# Charges and rings: fitting a minibinder to a DNA alkylation repair protein

How do you bind a surface where charged side chains stand among aromatic rings? Covering a ring is usually favorable, but covering a charge strips away its water, and something must repay that cost. That is the problem posed by our target, a DNA alkylation repair protein from Paenibacillaceae. We will compare variants of a 65-residue minibinder against it. Every structure and binding outcome here comes from computation, not measurement.

Here is the target: MKEPLKQLVRELENAQDPEAAATMSAYMRDQFPYLGVRTPVRRQLLKAFLKEHPPVKEWVPLLWEKPEREYQYCGVDIAESLRKKLEPSDIGMIEACIVSRSWWDTVDLLAANAAGFLLRKYPELKTEYAEKWLQSDNMWLNRTAILFQLHYKEATDEALLYRYIREHASSGEFFIQKAIGWALREYSKTNPASVTAFIEQEELKPLSRREGLKWLMRSGKMQ

And here is the starting binder: MTDEELENALYKALKEYAKNNPDFVVPMPAMPLEVAKKFGITDPAVLRIFLAAWNEVFQDDLQSQ

Backbone model:
Amino acid sequence: MKEPLKQLVRELENAQDPEAAATMSAYMRDQFPYLGVRTPVRRQLLKAFLKEHPPVKEWVPLLWEKPEREYQYCGVDIAESLRKKLEPSDIGMIEACIVSRSWWDTVDLLAANAAGFLLRKYPELKTEYAEKWLQSDNMWLNRTAILFQLHYKEATDEALLYRYIREHASSGEFFIQKAIGWALREYSKTNPASVTAFIEQEELKPLSRREGLKWLMRSGKMQ
Amino acid sequence: MTDEELENALYKALKEYAKNNPDFVVPMPAMPLEVAKKFGITDPAVLRIFLAAWNEVFQDDLQSQ
């Protein structure tokens, strides 16, 4: 790891807090070690660093090699800061980050933001990458295929969304059942009648159904 | 009160909390536990429901970015 990125690493290490690290790790089911740098401090440090050193795409995989989770959070934030400069060739880097050190905290942000933006801007990537993710043996890629349209609202490809959900509707995986529910809940804010009909007609796991209906039930728009 | 009713009530309270705390950022792992502690949530079953509600607020907040 080289300068200037090594400077960011030193600044994060200088801000570490072992008590916070233990709490943060426990919340994530001890999946990762933590420095203990909470988000306001981490983002303040990263923002100051990026003001002095314009972001570079190649920093994302380097931060992903570091063991402590705050480095991956920085990688996610850097990818977000570069979102509008991401090109089709960058989808491979996003995919690599999704399948490495995978947990919902990084995967969901990459799926909804970086992947979602790329697939919206370059729809040809859907045929190659979204279809591959849908059919993957990797659960986190399956979850990404279900979630990448989360920000699309009226631009949602409804037929594609429902096809992807049907593909995984029988999954016993908790994180897949939750992703289906989340995707339906979010889309129901845009097209409540369509989501109501879909949930009534499809054989969804109870968790997916309950989560998918939450906004409709709370808002009174279930027809 | 059922668990679902409690979850819905907590969701509404946390949406209000997020409006008054502009640096509120989920998925930052320590923050939901710190908020739960400040509100006196000590029962593990209630904490689980709180974290589910917190997660939903984060998911909504992610969509507003």

Each candidate is built from the best design so far, which we call the reference, and is compared with it. All edits are in the binder.

## Q59F

We begin in helix 3 with Q59F, which gives a large predicted loss. Q59 lies against target W182 and hydrogen-bonds to target R185. With phenylalanine, the binder cannot be placed reliably. A ring might seem a good partner for tryptophan, but it cannot supply the amide's hydrogen bond, and it may also be too bulky.

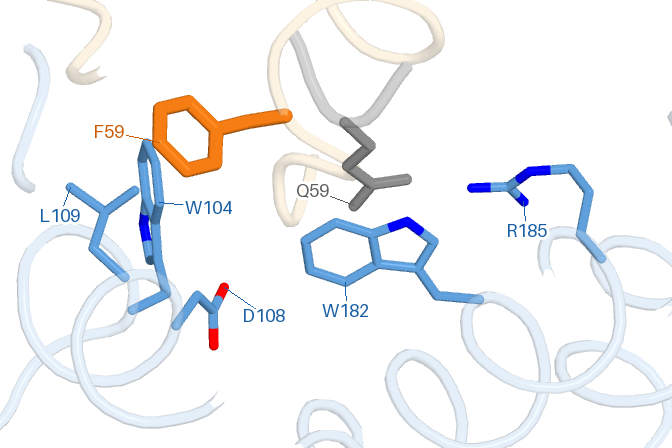
Q59F beside target W104, W182 and R185, with the old side chain in gray, the new one in orange and target residues in blue. Here and below, any dashes link polar atoms that lie close in one sampled model; the text follows the consensus of the predictions, so the two can differ.

## E7K

With E7K, in helix 1, predicted binding is much weaker. E7 sits near target E211, a like charge, but forms a salt bridge with target K214. The candidate's position is uncertain, so we can only infer that turning this attraction into repulsion outweighs any relief near the target's glutamate.

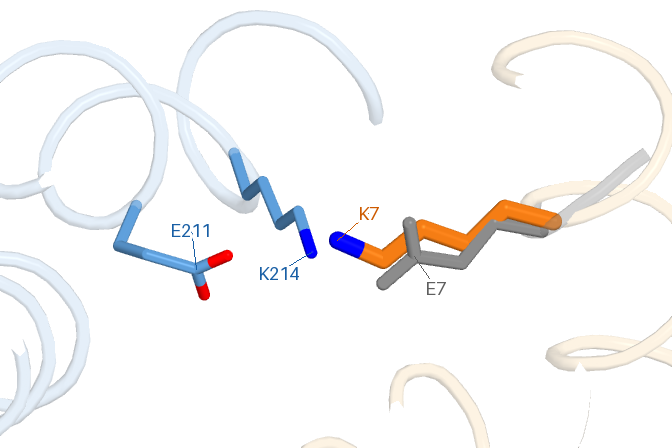
E7K laid onto the reference pose, near target E211 and K214.

## E34Q

E34Q, in helix 2, reduces predicted binding. The glutamate forms a salt bridge with target R38, while the glutamine version has no dependable placement. The side chains are similar in shape, which suggests that the charge matters.

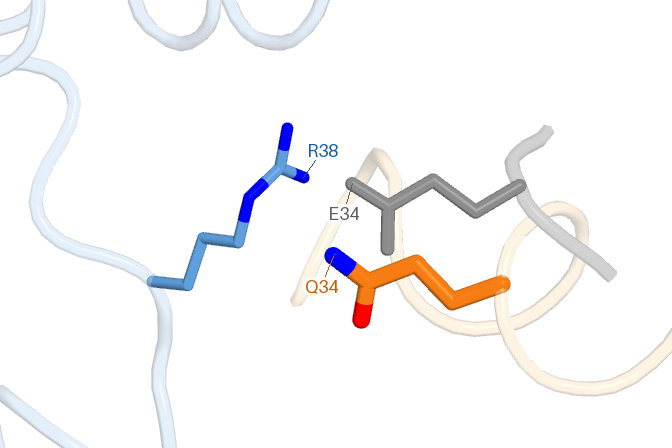
E34Q shown with target R38.

## D60W

Back in helix 3, D60W is predicted to bind far more weakly. D60 pairs with target K189, despite lying close to target E186. Tryptophan removes the charge and adds considerable bulk. Either could be responsible, and the modelled complex is too uncertain to tell us which.

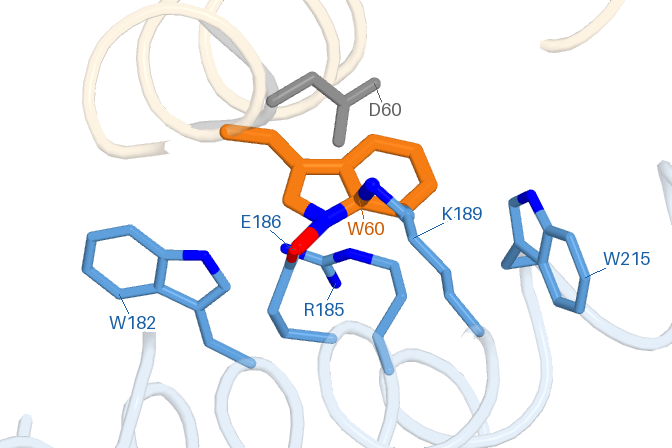
D60W among target W182, R185, E186, K189 and W215.

## L33W

What about L33W, in helix 2? Predicted affinity decreases sharply. Leucine rests against target Y27, and you might imagine tryptophan stacking there. No trustworthy arrangement emerges, however, perhaps because the large, rigid ring does not fit.

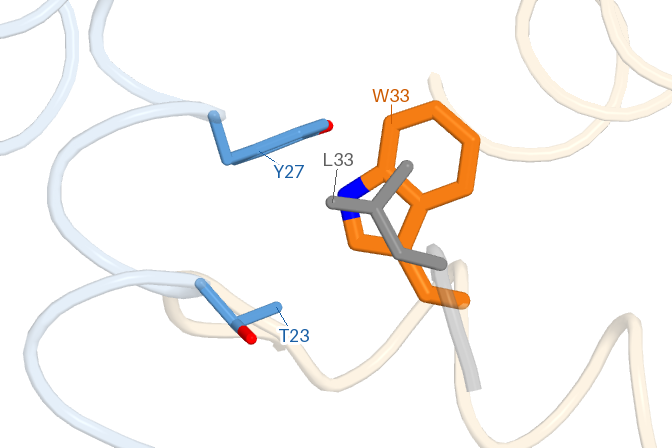
L33W next to target T23 and Y27.

## E7S

E7S, in helix 1, brings a large predicted loss and leaves the binding geometry unresolved. Serine introduces no repulsion, yet like lysine it gives up the salt bridge to target K214. Together, these candidates point to a need for the negative charge.

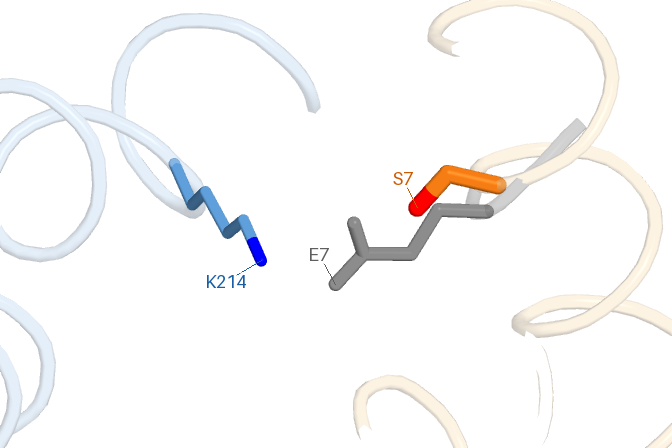
E7S superimposed on the reference pose, beside target K214.

## Y11T

One turn along helix 1, Y11T greatly weakens predicted binding. Tyrosine lies against target R218, and aromatic rings make good partners for arginine's flat, charged group. Threonine probably offers too little surface, although we have no reliable structure to check. The starting binder remains our reference.

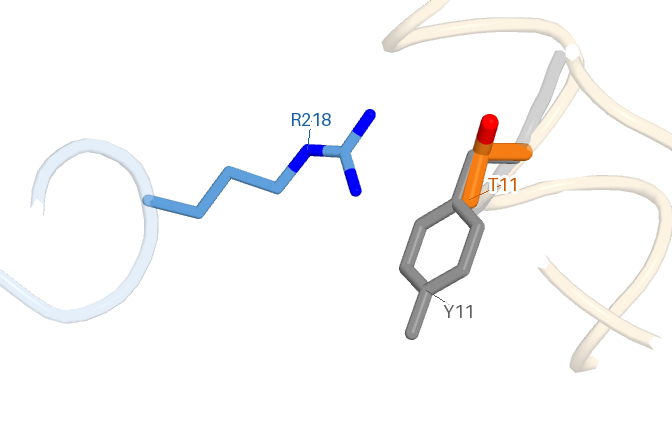
Y11T laid onto the reference pose, with target R218.

## P27D

Now to the loop before helix 2, where P27D improves predicted binding. Proline touches target D105. With aspartate the binder shifts, and the new residue meets target R38 and P40, forming a salt bridge with the arginine and a hydrogen bond to the backbone of target T39. Binder V25 and M28 also gain contacts, while Q59 and Q63 lose hydrogen bonds.

The charge pairing plausibly helps, though releasing proline's constraint on the backbone may contribute too. We carry P27D forward.

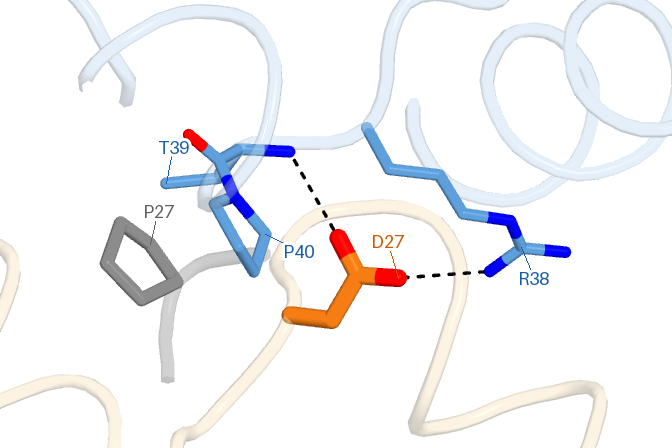
P27D near target R38, T39 and P40, with the previous binder laid onto the new pose.

## Q63A

Near the end of helix 3, Q63A produces a large predicted gain. In the reference, glutamine contacts target D108, L109 and W182. Alanine instead settles against target L150 and E186, and its backbone hydrogen-bonds to target H151. The binder's loop also rearranges its contacts around target T39 and P40.

Why would less side chain help? A reasonable inference is that a small residue lets this end of the helix seat more comfortably. Q63A joins P27D in the reference.

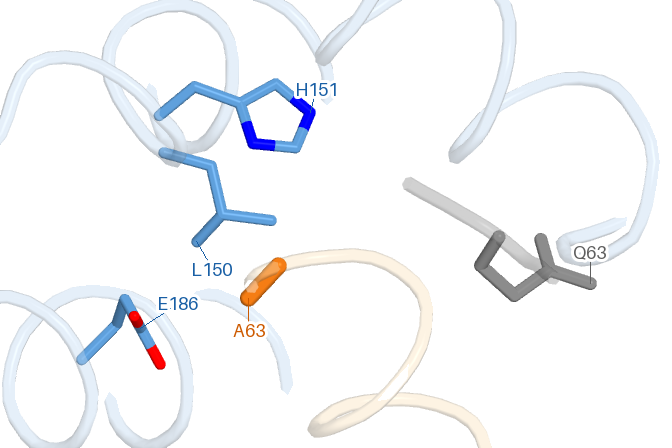
Q63A with target L150, H151 and E186, the previous binder overlaid on the new pose.

## R48E

With R48E, in helix 3, predicted affinity decreases. Arginine has no consistent partner on the target, whereas glutamate gains a salt bridge to target R29. Meanwhile, binder D23 loses touch with target P40, and binder V26 with target T39. The new pair apparently fails to repay changes elsewhere, so we keep R48.

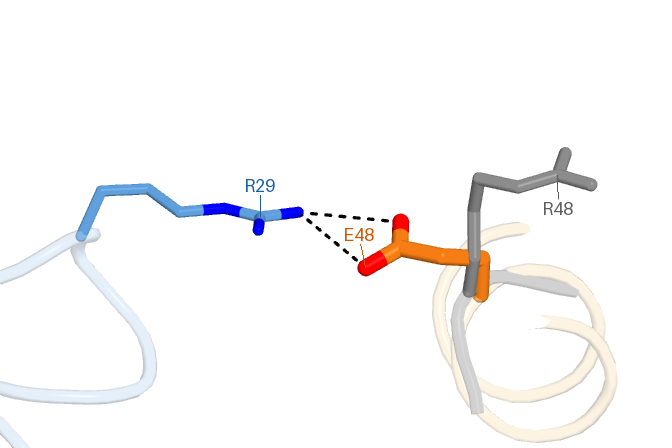
R48E shown with target R29.

## M28D

Returning to the loop, M28D is predicted to bind more tightly. Methionine lies against target Y27 and W104. Aspartate turns to target R38 and T39, making a salt bridge with the arginine. Elsewhere, binder E4 pairs with target R210 and binder V25 meets target T39, while binder D23 and V26 lose contacts.

An acid beside this arginine seems worth more than the hydrophobic contact it replaces. The reference now includes M28D.

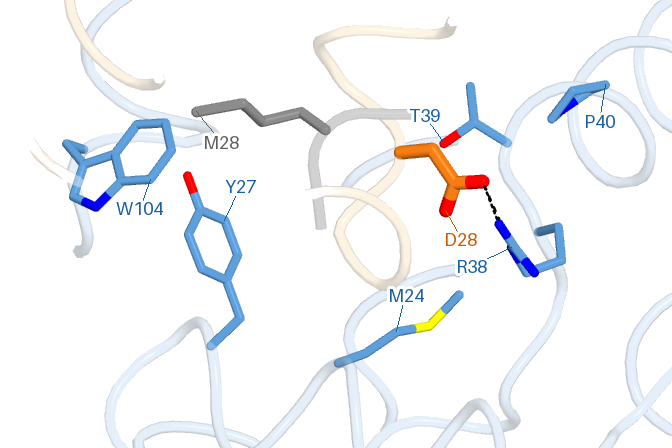
M28D amid target Y27, R38, T39 and W104.

## L33M

L33M, in helix 2, leaves predicted binding essentially unchanged. Leucine contacts target T23, A26 and Y27. Methionine only grazes the threonine, and binder P29 loses its contact with target Y34. The contacts do not explain why these losses are tolerated. We retain leucine.

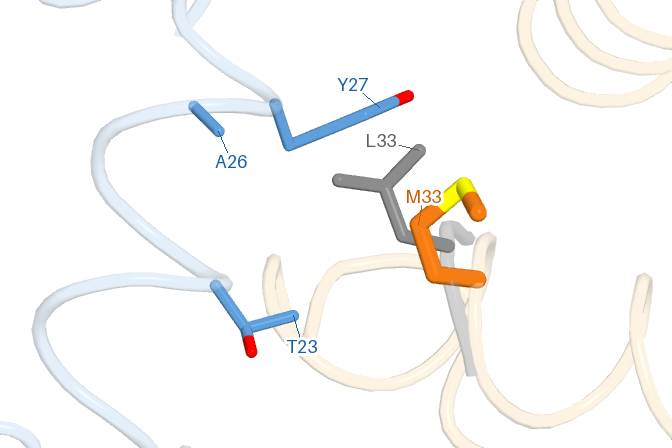
L33M alongside target T23, A26 and Y27.

## F58M

For F58M, in helix 3, predicted affinity stays about the same. Both side chains rest on target W104, suggesting that hydrophobic contact is enough here, with or without a ring. The reference keeps F58.

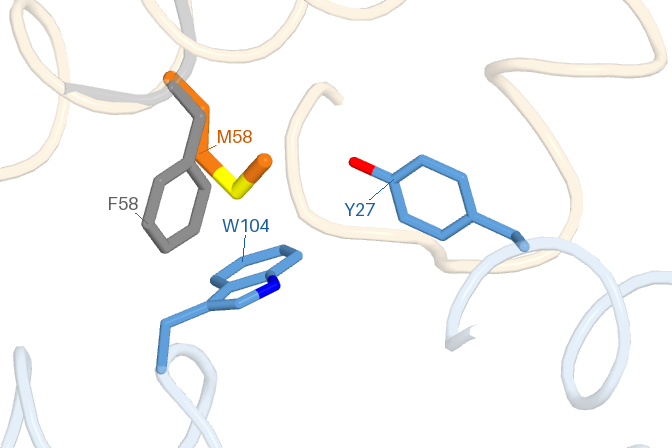
F58M near target Y27 and W104.

## D28Q

In the loop, D28Q gives a predicted loss. Glutamine gives up the salt bridge with target R38 and moves to target Y27 and W104, methionine's former partners. Binder E4 also loses its salt bridge to target R210, although binder E56 gains one to target R185. Both neutral residues trail aspartate, which argues for charge over polarity alone. D28 stays.

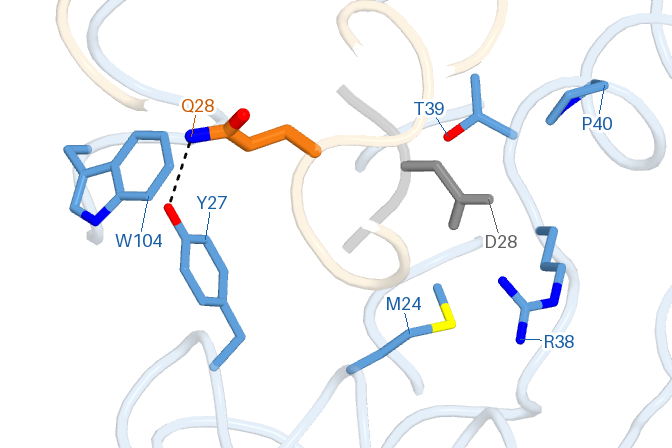
D28Q amid target Y27, R38, T39 and W104.

## A63S

With A63S, in helix 3, predicted binding holds roughly level. Serine keeps the contact with target E186 and trades alanine's interactions with target L150 and H151 for hydrogen bonds to target W182 and E186. That fits the idea that small size is what counts here. We keep alanine.

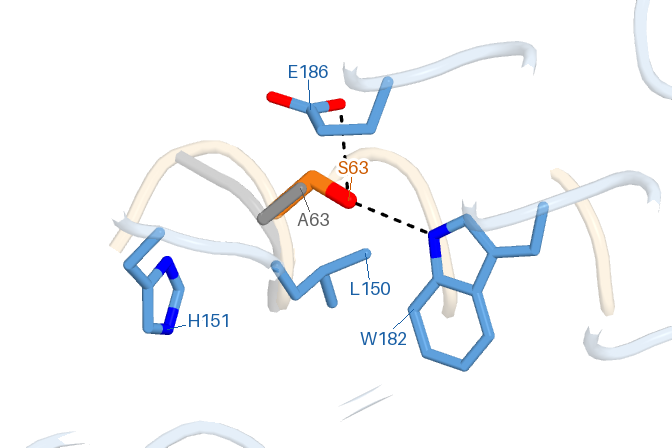
A63S among target L150, H151, W182 and E186.

## Y11R

Y11R, in helix 1, is predicted to bind more weakly. Where tyrosine offers target R218 a ring, arginine brings a like charge. Binder E4 loses its pairing with target R210, while binder D60 gains one with target K189. Repulsion may contribute, but with threonine also unfavorable, the shared explanation is probably the missing ring. Y11 remains.

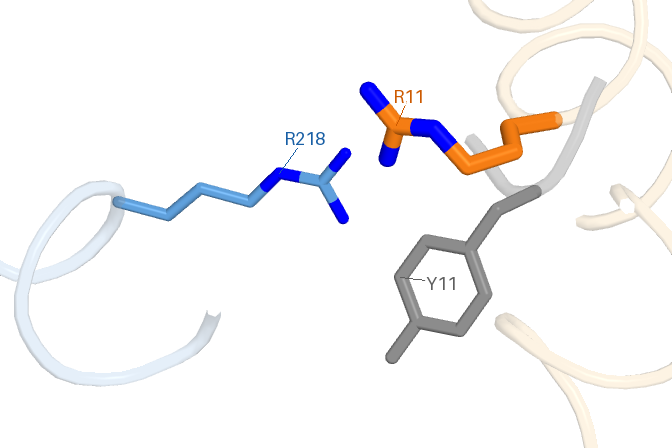
Y11R beside target R218.

## The design with P27D, M28D and Q63A

Our best design overall combines P27D, M28D and Q63A. Its predicted binding is much stronger than that of the start, and its interface is modelled with confidence.

Here is its sequence: MTDEELENALYKALKEYAKNNPDFVVDDPAMPLEVAKKFGITDPAVLRIFLAAWNEVFQDDLASQ

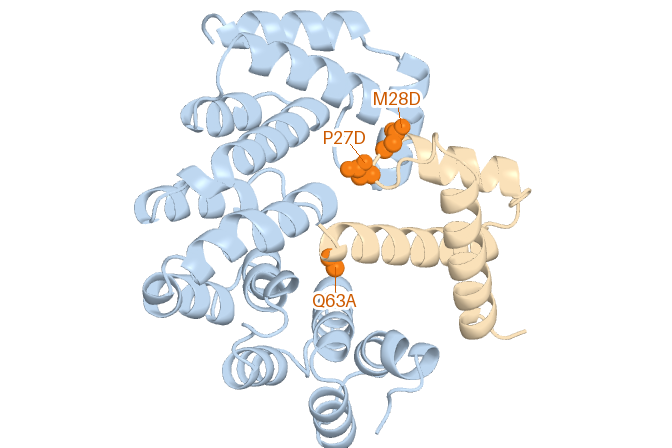
The whole final complex, with the target in pale blue, the binder in pale orange and the side chains from P27D, M28D and Q63A as orange spheres.

So what does this target want? The predictions favor acids facing its basic residues. In the final model, binder D27 pairs with target R43, binder D28 and E34 with target R38, and binder E7 with target R210 and K214. They also favor keeping D60 over tryptophan, although it has no clear contact in that model.

Around those charges, the preferred binder has an aromatic ring at 11 against target R218, a hydrogen-bonding glutamine at 59 beside target W182 and R185, and a small residue, alanine or serine, at 63. Binder positions 33 and 58 suit hydrophobic side chains, and both tolerate methionine.

The predictions argue against removing the negative charge at binder positions 7, 28 or 34, and against bulky rings at 33, 59 or 60. They also caution against adding an acid wherever a salt bridge is possible: as position 48 illustrates, a new pair has to be weighed against what the rest of the interface gives up.